The site on this YlbF family regulator from Eubacteriales posed a mixed chemical problem: its largely helical surface interleaved greasy and aromatic side chains with charges of both signs. A binder had to cover the former without stranding the latter. All structures and outcomes here were a model's predictions, not laboratory measurements.

Target: MRQVINESKQLNEHIRASEEYRTYLRTKQALLENEELSRHLQEFRAKNYELQNRQGVNPYDEMIELTREYDELLHNSVVSDFLQAEQQICKLLQRVFDSIAEGLEFDYINE

Starting minibinder: MFKILRILAKIAKKKGLDKEAEEIEKFMRQRQRYESKLKEYAKNNGKKSEKVKILLSELNADAMKFIFKQFKILFQ

Each mutant was built on the incumbent, the best design so far, and compared with it.

## Mutant 1

By the model's reckoning, K37D/D62E/M64V bound more strongly than the starting design and became the incumbent. Asp37 added a hydrogen bond to target Tyr60. Glu62, one methylene longer than the aspartate, reached target Gln52 for another. Val64 kept target Cys90 and Leu93 but gave up methionine's contacts with Gln94 and Phe97. The new hydrogen bonds plausibly outweighed that loss.

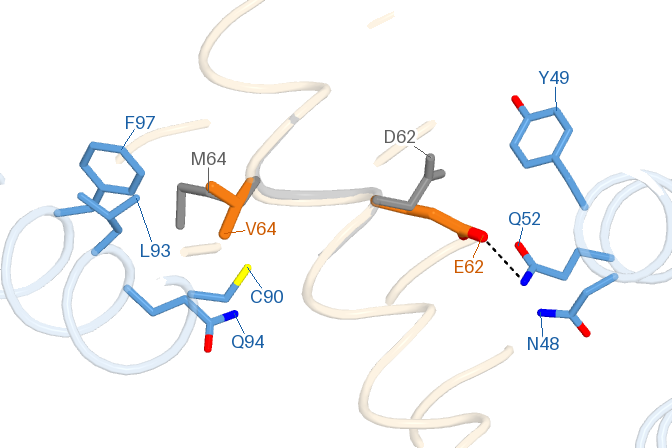
M64V and D62E near target Gln52, Cys90, Leu93 and Phe97, with old side chains gray, new ones orange and target residues blue. Throughout, dashed lines are the polar contacts of just the one model drawn; the text goes by what most predictions agree on, which may be fewer bonds.

## Mutant 2

Adopting Y34T/K51E/L59W was predicted to cost binding. Tyr34 had lain against target Gln52 and Tyr60 and hydrogen-bonded to the Gln52 backbone; the short threonine only grazed the target. Glu51 traded a salt bridge with target Asp71 for one with Arg68, and Trp59 found no new partner despite its bulk.

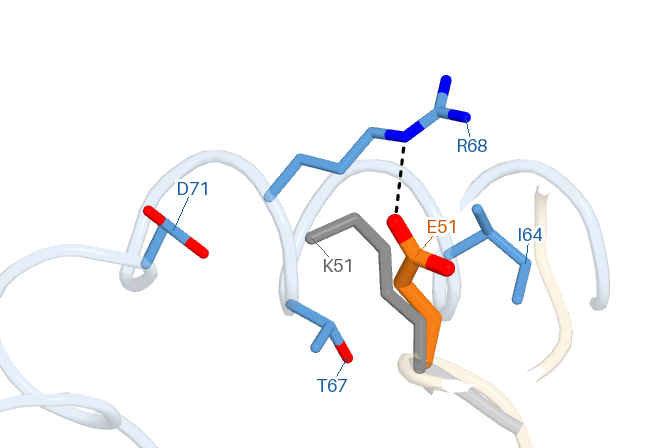
K51E beside target Ile64, Thr67, Arg68 and Asp71.

## Mutant 3

K10E/K48E/E58D yielded a binder modelled to grip less firmly than the incumbent. Glu48 turned repulsion from target Arg68 into a salt bridge, but Glu10 forfeited the bridge to target Glu111. Asp58 still paired with target Arg45 and hydrogen-bonded to Asn48, yet lost the longer glutamate's packing against Phe44 and Arg45.

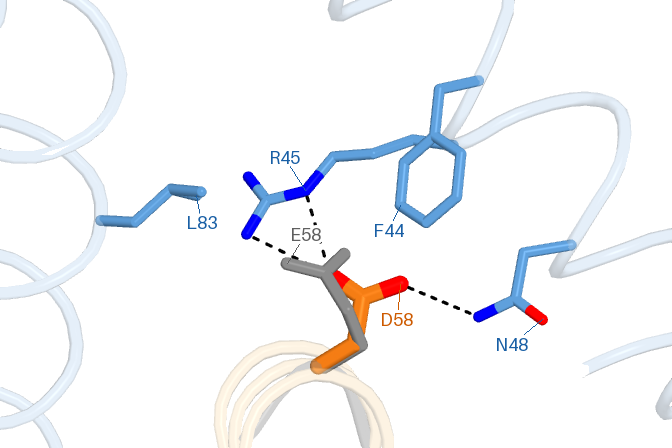
E58D with target Phe44, Arg45 and Asn48.

## Mutant 4

The computed outcome of L38I/E62K was a loss of binding. Lys62 kept the hydrogen bond to target Gln52 and added contact with Tyr49. Ile38 lost leucine's light touch on target Tyr60, and binder Tyr34 and Asp37 also loosened their hold on that ring, which may have mattered more.

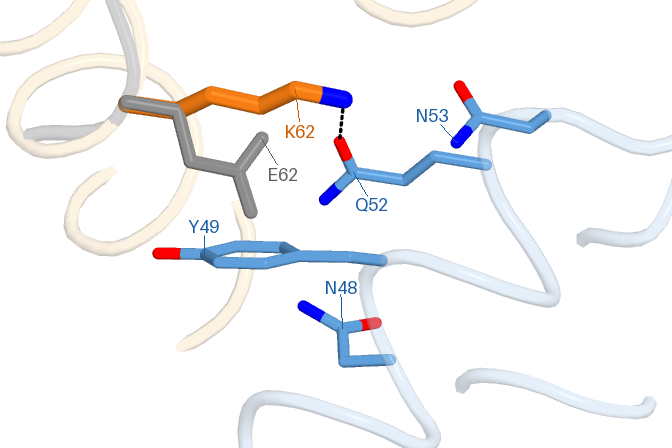
E62K near target Tyr49 and Gln52.

## Mutant 5

Engineered into the incumbent, L55V/F68D greatly loosened predicted binding. Phe68 had rested on target Leu93 and Phe97, whereas aspartate made no lasting contact. Replacing an aromatic ring with a charge beside this greasy patch was the likely problem, although Val55 also exchanged target Thr67 for Ile64.

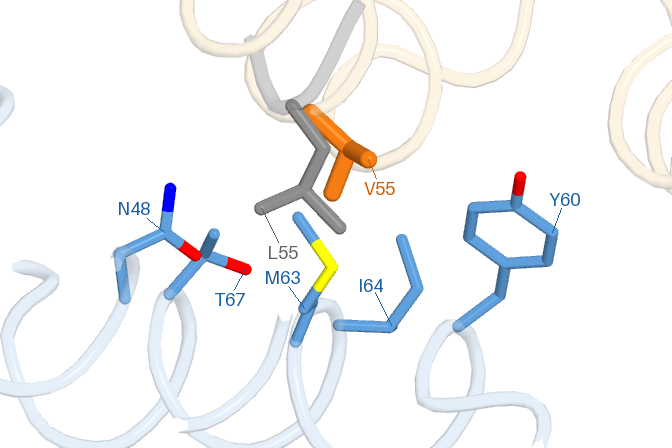
L55V among target Met63, Ile64 and Thr67.

## Mutant 6

I4F/K10S/E58A was expected to lower affinity sharply. Phe4 spread from target Phe97 onto Ile100 and Ala101, but two salt bridges went with the other changes: binder Lys10 to target Glu111, and binder Glu58 to target Arg45. Binder Lys65 also lost its bridge to target Glu86. Extra hydrophobic contact apparently could not compensate.

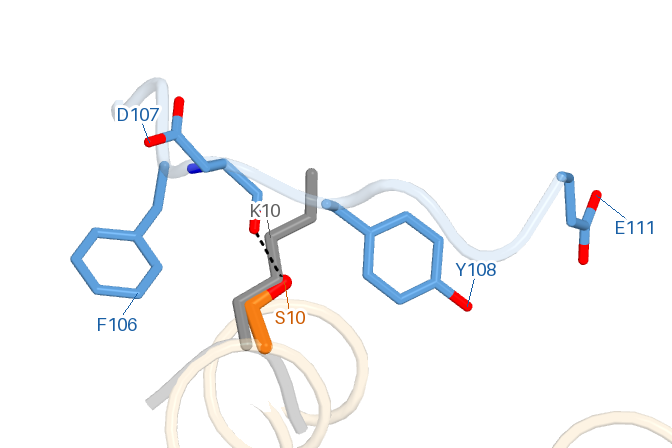
K10S near target Phe106, Tyr108 and Glu111.

## Mutant 7

The model judged E58A/A61L a far weaker binder than the incumbent. Alanine again abandoned target Phe44 and Arg45, while Leu61 merely touched target Glu86, as its smaller predecessor had. Two large losses sharing E58A suggested that the glutamate mattered, although neither isolated it.

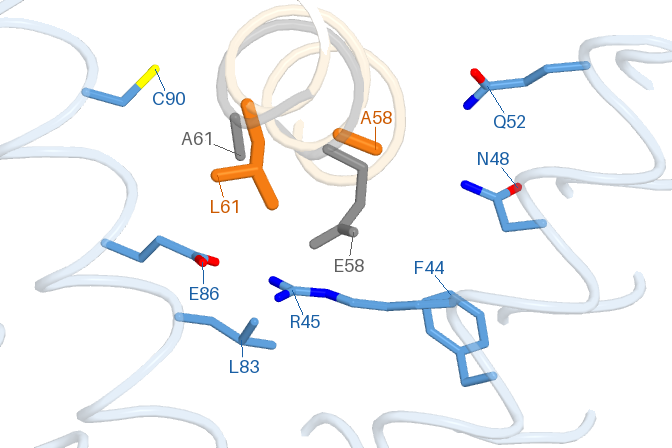
E58A and A61L facing target Phe44, Arg45 and Glu86.

## Mutant 8

With Y41P/K51F/L55I, the prediction was a loss of binding. Tyr41 had covered target Tyr60 and Ile64 and hydrogen-bonded to Asp61; proline, which also tends to disrupt helices, did neither. Phe51 retained lysine's packing but could not form its salt bridge with target Asp71. Ile55 shifted from target Thr67 to Ile64.

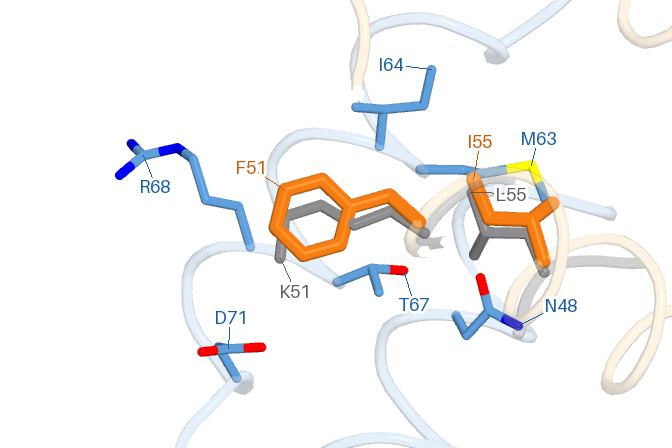
K51F and L55I with target Met63, Ile64, Thr67 and Asp71.

## Mutant 9

K48D/K51R gave a binder computed to grip more firmly, and both changes were carried forward. Loop residue Asp48 replaced repulsion from target Arg68 with a salt bridge while staying against Ile64. Arg51 kept the bridge to target Asp71 and added hydrogen bonds to the side chain and backbone of Thr67. It also lay near target Arg68, a repulsion that Asp48 may have offset.

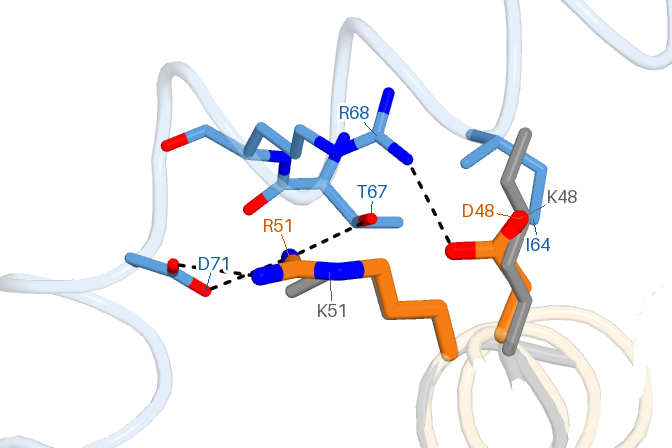
K51R and K48D beside target Thr67, Arg68 and Asp71.

## Mutant 10

The modelled outcome of M1W/Y41H/L55K was a large loss of binding. Trp1 gained target Phe97, but His41 lost tyrosine's contacts with target Ile64 and Asp61. Lys55 left target Ile64 and Thr67 to hydrogen-bond with Asn48 and Gln52. Binder Tyr34 and Asp37 both let go of target Tyr60, so the damage probably extended beyond the changed residues.

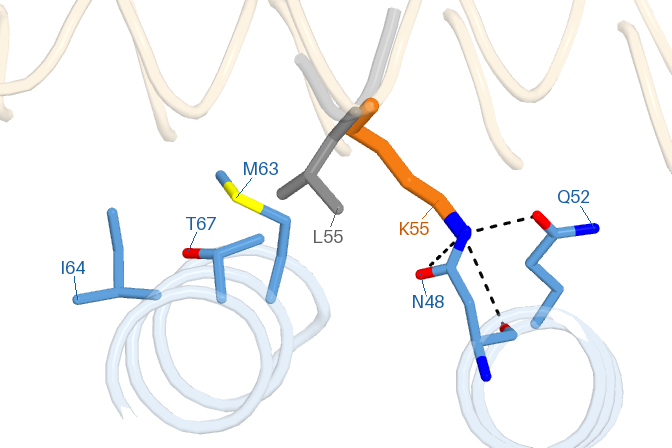
L55K among target Asn48, Gln52, Met63 and Thr67.

## Mutant 11

E62L/V64I preserved predicted binding, and the incumbent stayed. Leu62 exchanged the hydrogen bond to target Gln52 for contact with Tyr49. The binder's new Ile64 reached target Leu93 and Phe97 as well as Cys90. Either the effects cancelled or both positions were tolerant.

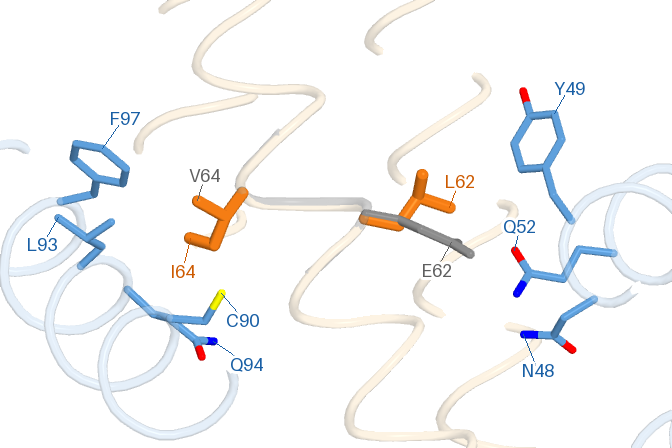
V64I and E62L near target Tyr49, Gln52, Cys90, Leu93 and Phe97.

## Mutant 12

R33E/L59A was expected to leave affinity about the same and was not kept. Arg33 had only brushed target Val57, Asn58 and Tyr60, and Leu59 had skimmed target Gln52. Neither replacement made steady contact, suggesting that both positions were peripheral.

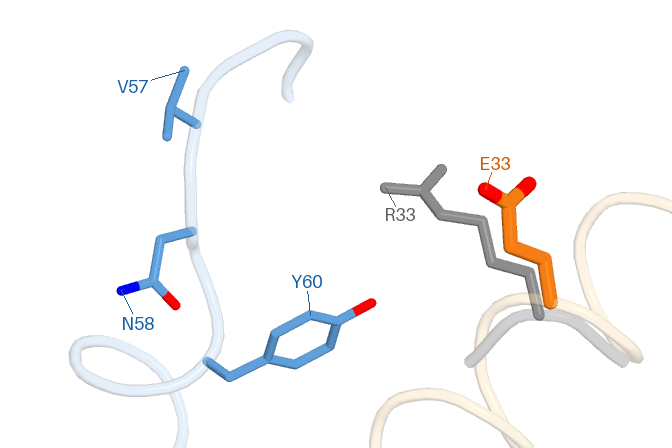
R33E near target Val57, Asn58 and Tyr60.

## Mutant 13

In the model's view, R33L/R51Y/L55F bound far more weakly than the incumbent. Tyr51 offered target Asp71 a hydrogen bond in place of a salt bridge and lost arginine's hydrogen bonds to Thr67. Phe55 left target Ile64 and Thr67 for Asn48 and Gln52, perhaps being too bulky for leucine's place. A backbone hydrogen bond between binder Leu33 and target Tyr60 did not make up the difference.

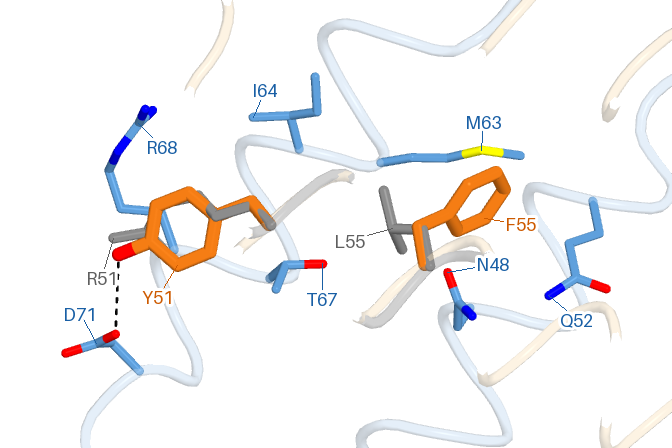
R51Y and L55F with target Gln52, Met63, Thr67 and Asp71.

## Mutant 14

Taking on K3E/I54L/N60L improved predicted binding, and this mutant became the incumbent. Leu54 kept target Leu74 and also reached Phe44. Leu60 surrendered asparagine's hydrogen bond to target Gln94 but lay against Cys90, Lys91 and Gln94, whose side chains all offer nonpolar surface. Glu3, like the lysine, scarcely met target Ala101, so the leucines were the likelier contributors.

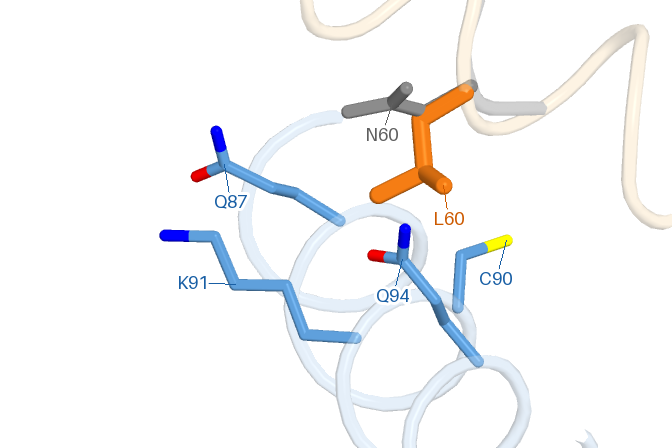
N60L against target Cys90, Lys91 and Gln94.

## Mutant 15

Y34W/R51M/L55Q produced a binder predicted to grip about as firmly as the incumbent, which stayed. Trp34 kept tyrosine's contacts and extended over target Asn58, Pro59 and Met63. Met51 lost arginine's polar bonds to target Thr67 and Asp71, while Gln55 kept target Met63 and hydrogen-bonded to Asn48 and Gln52. Gains at positions 34 and 55 may have balanced the loss at 51.

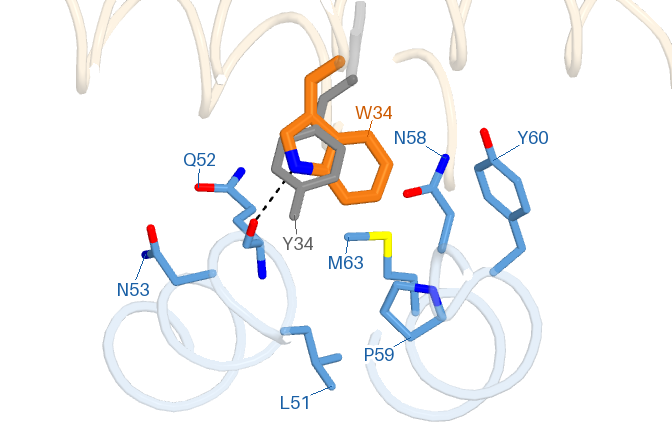
Y34W beside target Gln52, Asn58, Pro59, Tyr60 and Met63.

## Mutant 16

The computed result of E3D/R51I/E58D was weaker binding. Ile51 packed where arginine had but could not bond to target Thr67 or Asp71, a plausible cost with little gained elsewhere. Asp58 kept the bridge to target Arg45 and added a hydrogen bond to Asn48, so the contacts did not clearly implicate it. Asp3 remained marginal.

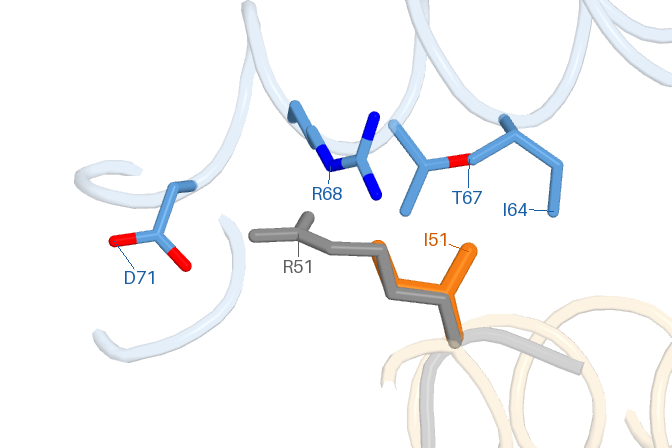
R51I with target Ile64, Thr67, Arg68 and Asp71.

## The overall best

Mutant 14 finished as the best design, carrying K3E/K37D/K48D/K51R/I54L/N60L/D62E/M64V. It was predicted to bind far better than the starting design, with a confidently modelled interface.

Final sequence: MFEILRILAKIAKKKGLDKEAEEIEKFMRQRQRYESDLKEYAKNNGKDSERVKLLLSELLAEAVKFIFKQFKILFQ

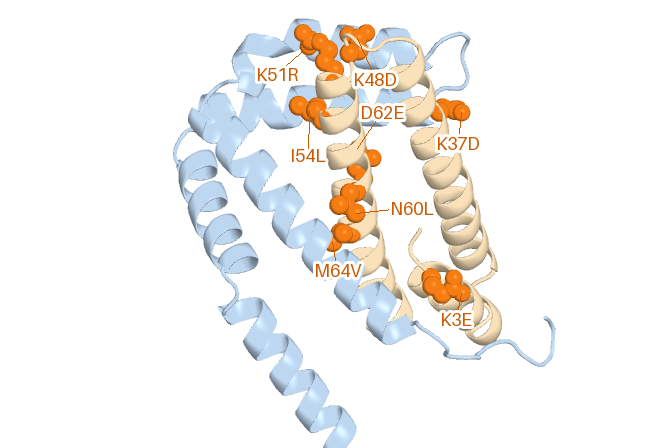
The final complex, with the target pale blue, the binder pale orange and side chains that differ from the start as orange spheres.

## What the target wanted

The predictions favored hydrophobic cover along the binder's third helix: Leu54 on target Phe44 and Leu74, Leu55 on Met63 and Thr67, Leu60 and valine or isoleucine at 64 by Cys90, and Phe68 on Leu93 and Phe97. Around target Tyr60, they favored a large aromatic at binder position 34, aspartate at 37 and tyrosine at 41.

Among charges, they favored binder Asp48 opposite target Arg68, Arg51 opposite Asp71, Glu58 opposite Arg45, and Lys10 near the target's acidic tail. Binder positions 33 and 59 appeared permissive.

The changes to avoid were shortening Glu58, removing the binder's rings at 34, 41 or 68, and replacing Tyr41 with histidine. Substitutions at 51 other than arginine, and any at 55, accompanied predicted losses except when Met51 and Gln55 came with Trp34. Because every mutant combined changes, these preferences remained inferences about individual residues.